# A nanobody against a bacterial killer suppression protein

Target, the killer suppression protein: MEVLFATRKLQRRLNSMAELRKAYGDPMARKIALRLQQMSAARHLGDLRNLPGRWHELTGDLQDCLACDLAGPYRLIFRPTEESPPRSAGGGLDWSAVDSVTVTDIDDYH

Starting nanobody: QVQLVESGGGLVQAGDSLTLSCAASGRTDDILAMGWFRQHPGKEREFVASIILLARTTYYADSVKGRFTISRDDVKNMVYLQMNSLKPEDTAVYYCAAALGLFYSRGAENYNYWGQGTQVTVSS

Backbone model:
Amino acid sequence: MEVLFATRKLQRRLNSMAELRKAYGDPMARKIALRLQQMSAARHLGDLRNLPGRWHELTGDLQDCLACDLAGPYRLIFRPTEESPPRSAGGGLDWSAVDSVTVTDIDDYH
Amino acid sequence: QVQLVESGGGLVQAGDSLTLSCAASGRTDDILAMGWFRQHPGKEREFVASIILLARTTYYADSVKGRFTISRDDVKNMVYLQMNSLKPEDTAVYYCAAALGLFYSRGAENYNYWGQGTQVTVSS
């Protein structure tokens, strides 16, 4: 699956394990790298739903975004790259129809 | 600095099996993928197989799918290529390679470190 980044700064930080460790420290760097490799290796979001990492849709101000677990209280935030992504009959995202995502943030749980 | 050392090459007959090994040493914590390439006489290196180390996803060239298996031993920092049903067309120098980047193509240009290679010869 295609994995893009919202900013060039984020893209540079997430380019290699050395850059990840420099920015986030070792436990966090390994978890970020794992999540990005899972995303890259998946055909679409549907392949992620049952993998470790608690891949799920967000609500409220982050509607149409998704998250997965990193180390400690942190999560990786991303969205479908397409502005108007395909919907399921239930109104959420059609995960099997999303094959390009954009990483937007790494944040902590509230 | 990463050093890669291949072993297990040799002369075998068509239909035989062979296992190649690649030992990684040095600053191996930065490695995110490892792969095998091969070079036939007078040709450029071609992709054989790769494994992304954290997600553990494997990729194969079409010419080796179903015959070759790449695997990893995390404890020993070893990557293996199990080669079954070998053909004379598999005769080449086999190279182990390691990548530091997070996103990979099958191209040799994405790999940062290379071993010296090990010869595999498959006779009729």

The site was mostly helical. One stretch of the target supplied N15, M17 and R21, another ran from A33 through Q37 to A41, and a strand added V3 and F5. The nanobody reached it with CDR1 (D30, L32), CDR2 (I52, L54, A55, T57) and CDR3 (L102, F103), numbered sequentially along the chain. All mutations were in the nanobody.

Every structure and binding effect here was predicted by a model, and none was measured.

## Around the target's Q37

Round 1 made I52F/L100E, and the predicted consequence for complex formation was a large gain. I52 had rested against the target's Q37 alone, whereas F52 also covered S40 and A41, although the binder's L54 lost its packing against Q37. Position 100 only grazed the target before and after. The broad ring was the likelier contributor, but neither mutation was tested alone. Both were carried forward.

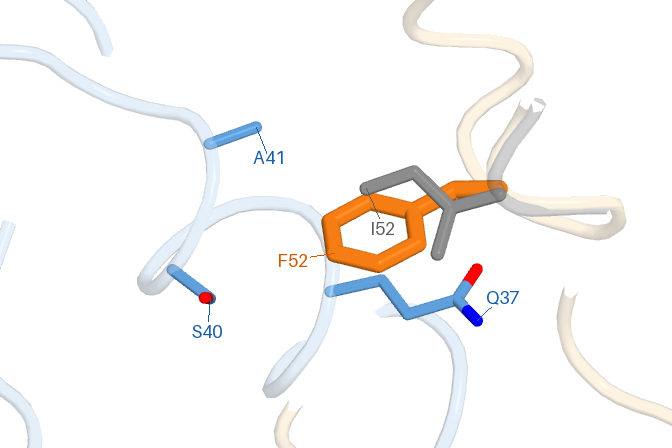
I52F beside target Q37, S40 and A41, with the old side chain gray, the new one orange and target residues blue. Throughout, dashed lines are the polar contacts of just the one model drawn; the discussion ignores those that don't recur across predictions.

With L32F/L53V/L54R in round 2, the predicted hold loosened sharply from that of the best design so far, and the model could not place the binder reliably. L32 had lain against the target's M17 and L54 against A33 and L34, each also hydrogen bonding to Q37 through the backbone. A bulky ring and a charged arginine may have fitted these nonpolar surfaces poorly.

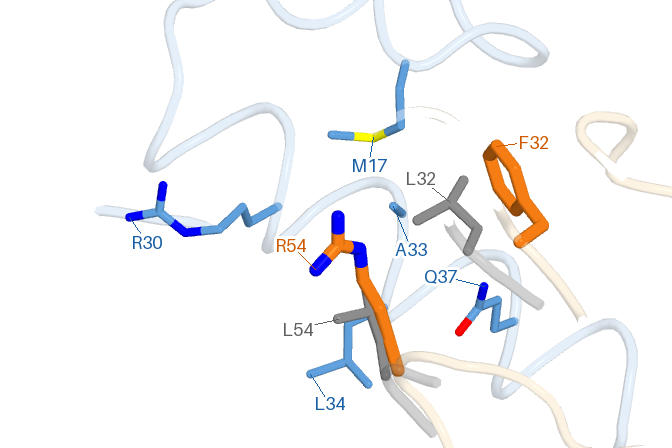
L54R and L32F with target M17, R30, A33, L34 and Q37.

As for D30Q/A55Q in round 3, the binder was predicted to bind much worse. Q55 kept alanine's contacts, but neutral Q30 gave up the salt bridge to the target's R21. The binder's D29 picked up that pairing, while L102 lost its hold on target N15. The replacement bridge apparently did not make up for these losses.

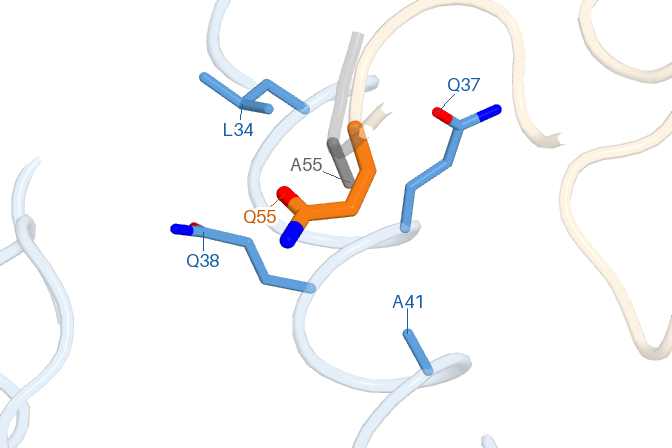
A55Q with target L34, Q37, Q38 and A41.

## CDR3 and CDR1 near the target's N15 and M17

Round 4, D29F/L102V, amounted to a neutral change in predicted binding and was not kept. F29 settled against the target's R21 and D26, where aspartate had made little contact. V102 preserved the backbone-to-backbone hydrogen bond with N15 and traded contact with A33 for L36.

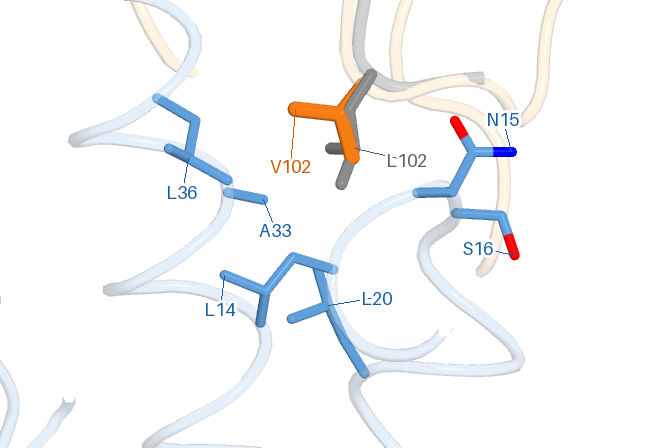
L102V with target L14, N15, S16, L20, A33 and L36.

According to the model, L32A/G101L/S105N in round 5 likely enhanced binding. A32 lost contact with the target's M17 but kept its backbone bond to Q37. The binder's L102 now reached M17 and formed its own backbone bond to Q37, and L54 regained Q37. L101 only brushed N15, and N105 made no lasting contact. Shrinking residue 32 may have given CDR3 room, though the three effects could not be separated. This became the best design so far.

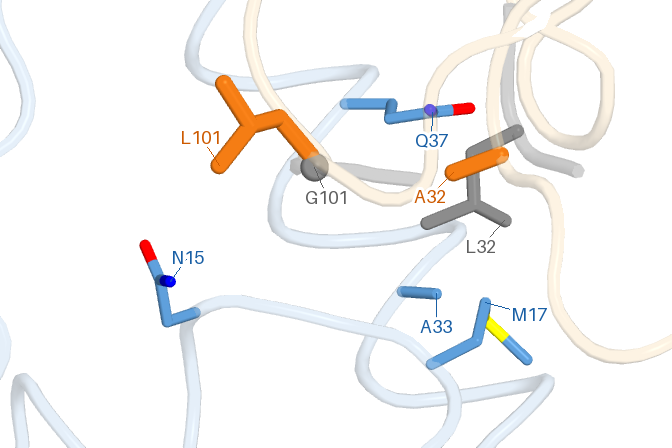
L32A and G101L with target N15, M17, A33 and Q37.

Round 6 introduced A32Q/F52S/E100H, with a large predicted loss and no dependable model of the complex. Serine could hardly replace the ring's coverage of target Q37, S40 and A41, and glutamine put bulk back at position 32. Either could have been responsible, and the effect of H100 was unknown.

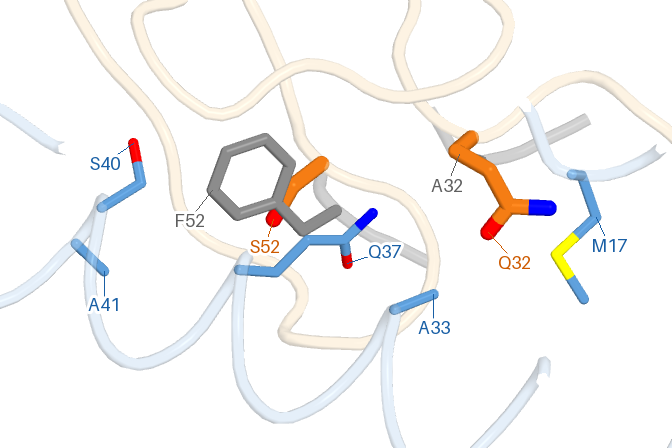
F52S and A32Q with target M17, A33, Q37, S40 and A41.

Once L53F/L102F was present in round 7, the modelled grip weakened. Position 53 stayed at the margin of the target's Q37. F102 made broad contact, including L36, but lacked leucine's backbone bonds to N15 and Q37. The ring may have been too large to let the loop sit closely.

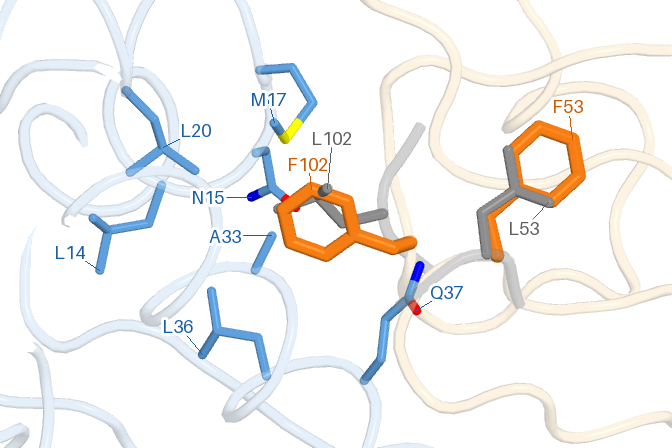
L102F and L53F with target L14, N15, M17, L20, A33, L36 and Q37.

With D30A/L101F/L102S in round 8, the binder ended up far weaker in the prediction. A30 could not pair with the target's R21. S102 retained A33 and the bond to Q37, but lost N15, S16, M17 and L20. New contacts with N15 from the binder's F101 and F103 seemed a poor exchange for a salt bridge and a nonpolar anchor.

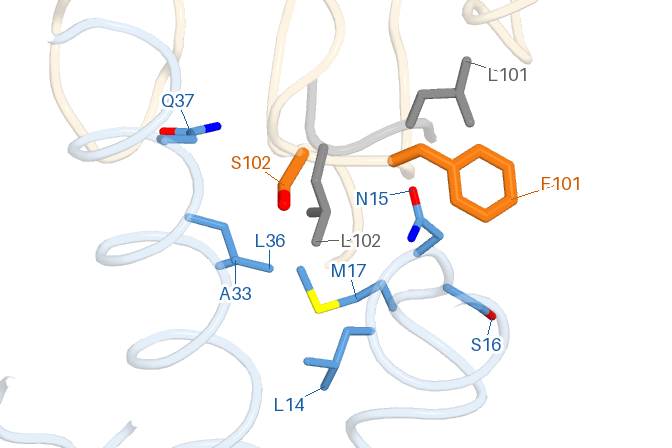
L102S and L101F with target L14, N15, S16, M17, A33, L36 and Q37.

## The V3/F5 patch and the long helix

In round 9, the verdict on L54P/F103L was no real change in predicted binding, and it was set aside. L103 kept the target's V3, F5 and L36, left S40, and added packing and a backbone bond with N15. P54 lay against R30, A33 and L34 but lost the bond to Q37, which the binder's L53 now made instead. Gains and losses may have cancelled.

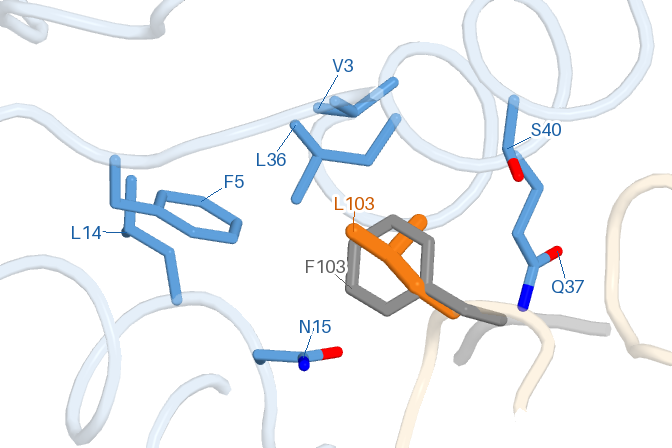
F103L with target V3, F5, L14, N15, L36, Q37 and S40.

The model suggested that I31S/A32G/T57N, in round 10, greatly diminished binding. S31 drifted from the target's M17, which isoleucine had only skimmed, and the binder's L54 lost packing against Q37. G32 kept its bond to Q37 and N57 still met A41. These modest shifts did not explain so large a drop.

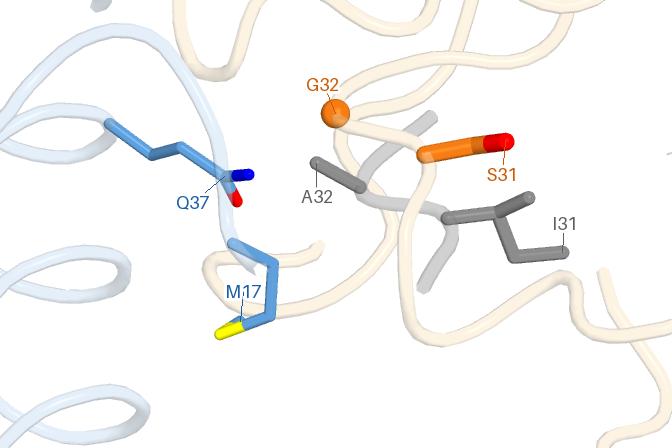
A32G and I31S with target M17 and Q37.

Round 11 brought L53E/L54E/L102G, a heavy predicted loss that left the binder without a credible position. Glutamate put a charge where L54 had covered the target's A33 and L34, and glycine removed the side chain that had spanned N15 to A33. Stripping both nonpolar anchors was the probable cause.

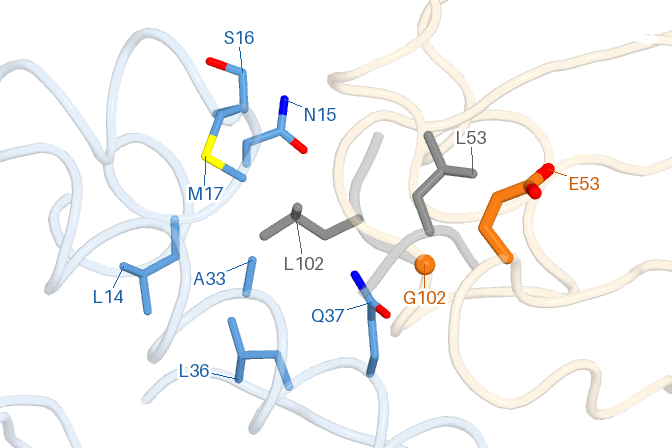
L102G and L53E with target L14, N15, S16, M17, A33, L36 and Q37.

Given A55M/Y59L/F103N in round 12, the computed hold slackened greatly. Polar N103 abandoned the target's V3, F5 and L36, and neighbouring L102 lost its backbone bonds to N15 and Q37. M55 gained L34 but lost its own bond to Q37, while L59 met A41. The exposed hydrophobic patch offered a plausible explanation.

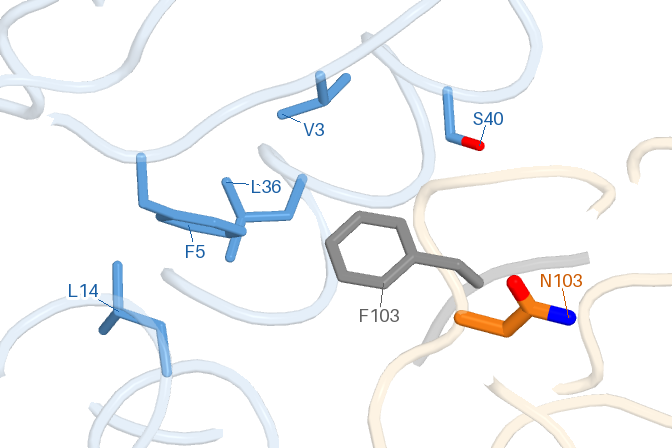
F103N with target V3, F5, L14, L36 and S40.

## Positions 102 and 54 and their neighbours

For L54V/L102P in round 13, predicted binding ended up much worse. V54 kept the target's L34 and Q37 but no longer reached A33. P102 touched only N15 and lost both backbone bonds. Proline has no amide hydrogen to donate and restricts the chain, which probably disrupted this loop.

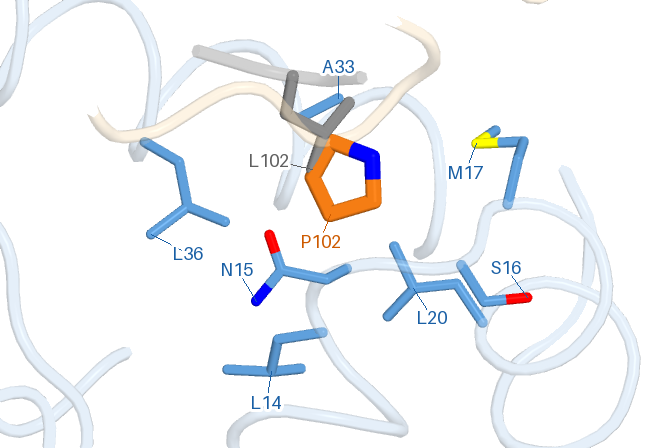
L102P with target L14, N15, S16, M17, L20, A33 and L36.

Round 14, L102V/F103L, came out as a predicted improvement. V102 gave up the target's M17 and L20, but kept its backbone bonds, strengthened its hydrogen bonding with N15 and packed against L36 and Q37. L103 still covered V3, F5 and L36 and also bonded to N15. The binder's A32 now met M17. Each mutation had earlier appeared in a neutral pair, so the two smaller side chains may have worked together, or their earlier partners may have masked a benefit. Both were carried forward.

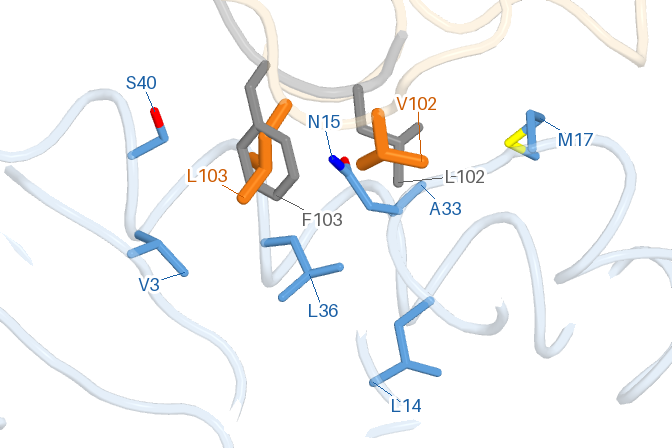
L102V and F103L with target V3, L14, N15, M17, A33, L36 and S40.

By the model's account, A32W/F52S in round 15 likely weakened binding severely, and no trustworthy complex emerged. Tryptophan probably crowded the space that alanine occupied by the target's M17 and Q37, while serine removed the ring over Q37 and S40. As in round 6, the two changes were confounded.

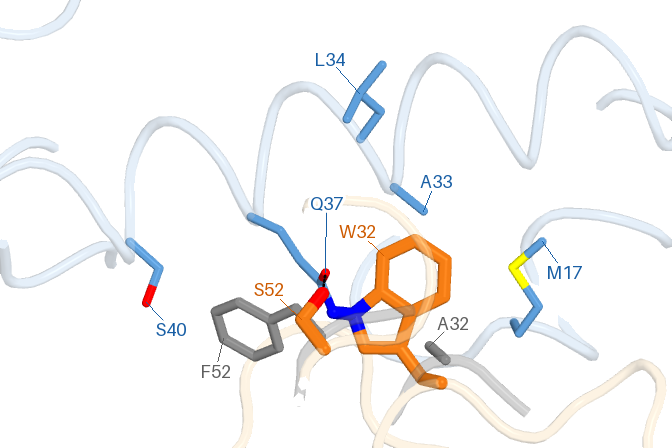
A32W and F52S with target M17, A33, L34, Q37 and S40.

Round 16 made L53F/L54I, and the result was a predicted loss. F53 again scarcely reached the target's Q37. I54 kept most of leucine's contacts but lost R30, while the binder's A32 let go of M17 and A55 of Q38. Branching near the backbone may have shifted CDR2, although L53F had also featured in the loss in round 7.

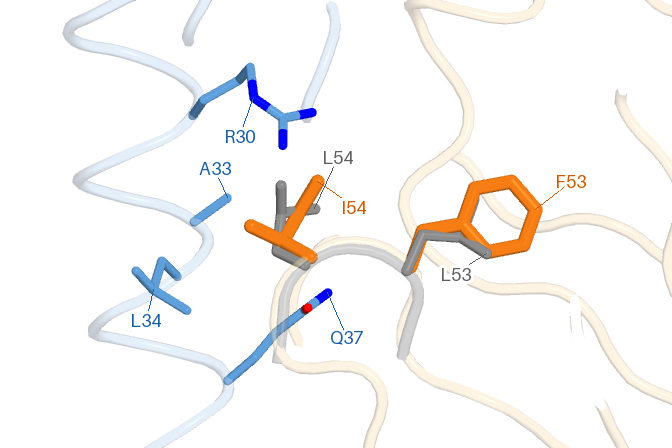
L54I and L53F with target R30, A33, L34 and Q37.

## The resulting interface

The best design overall came from round 14: QVQLVESGGGLVQAGDSLTLSCAASGRTDDIAAMGWFRQHPGKEREFVASIFLLARTTYYADSVKGRFTISRDDVKNMVYLQMNSLKPEDTAVYYCAAAELVLYNRGAENYNYWGQGTQVTVSS

It carried L32A/I52F/L100E/G101L/L102V/F103L/S105N and was predicted to bind far better than the start, with a confidently modelled interface. E100 shared a backbone hydrogen bond with the target's M17. Like charges remained close together between binder R27 and target R21, and between binder D29 and target D26.

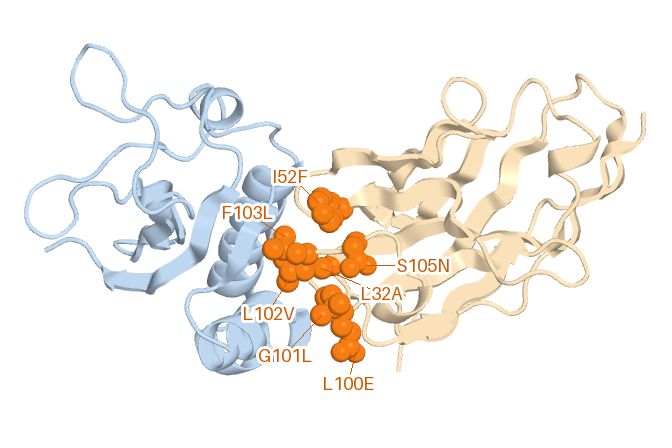
The whole final complex, with the target pale blue, the binder pale orange and side chains that differ from the start as orange spheres.

## What the predictions favor

The predictions favored backbone hydrogen bonds to the target's N15 and Q37, surrounded by well-fitted nonpolar side chains. In CDR3, that meant a medium aliphatic residue at 102 and a hydrophobic one at 103 to cover target V3, F5 and L36, with valine and leucine the best pair tried. In CDR2, they favored phenylalanine at 52 over Q37 and S40, leucine at 54 against A33 and L34, and alanine at 55. In CDR1, they favored alanine at 32 and aspartate at 30, paired with target R21.

Designs fared worse with a neutral residue at 30, with glycine, glutamine or an aromatic at 32, with serine at 52, phenylalanine at 53 or a charge at 54. The same held for glycine, serine, proline or phenylalanine at 102 and asparagine at 103. Because every round combined mutations, these are substitutions to avoid provisionally, with none shown to be harmful on its own.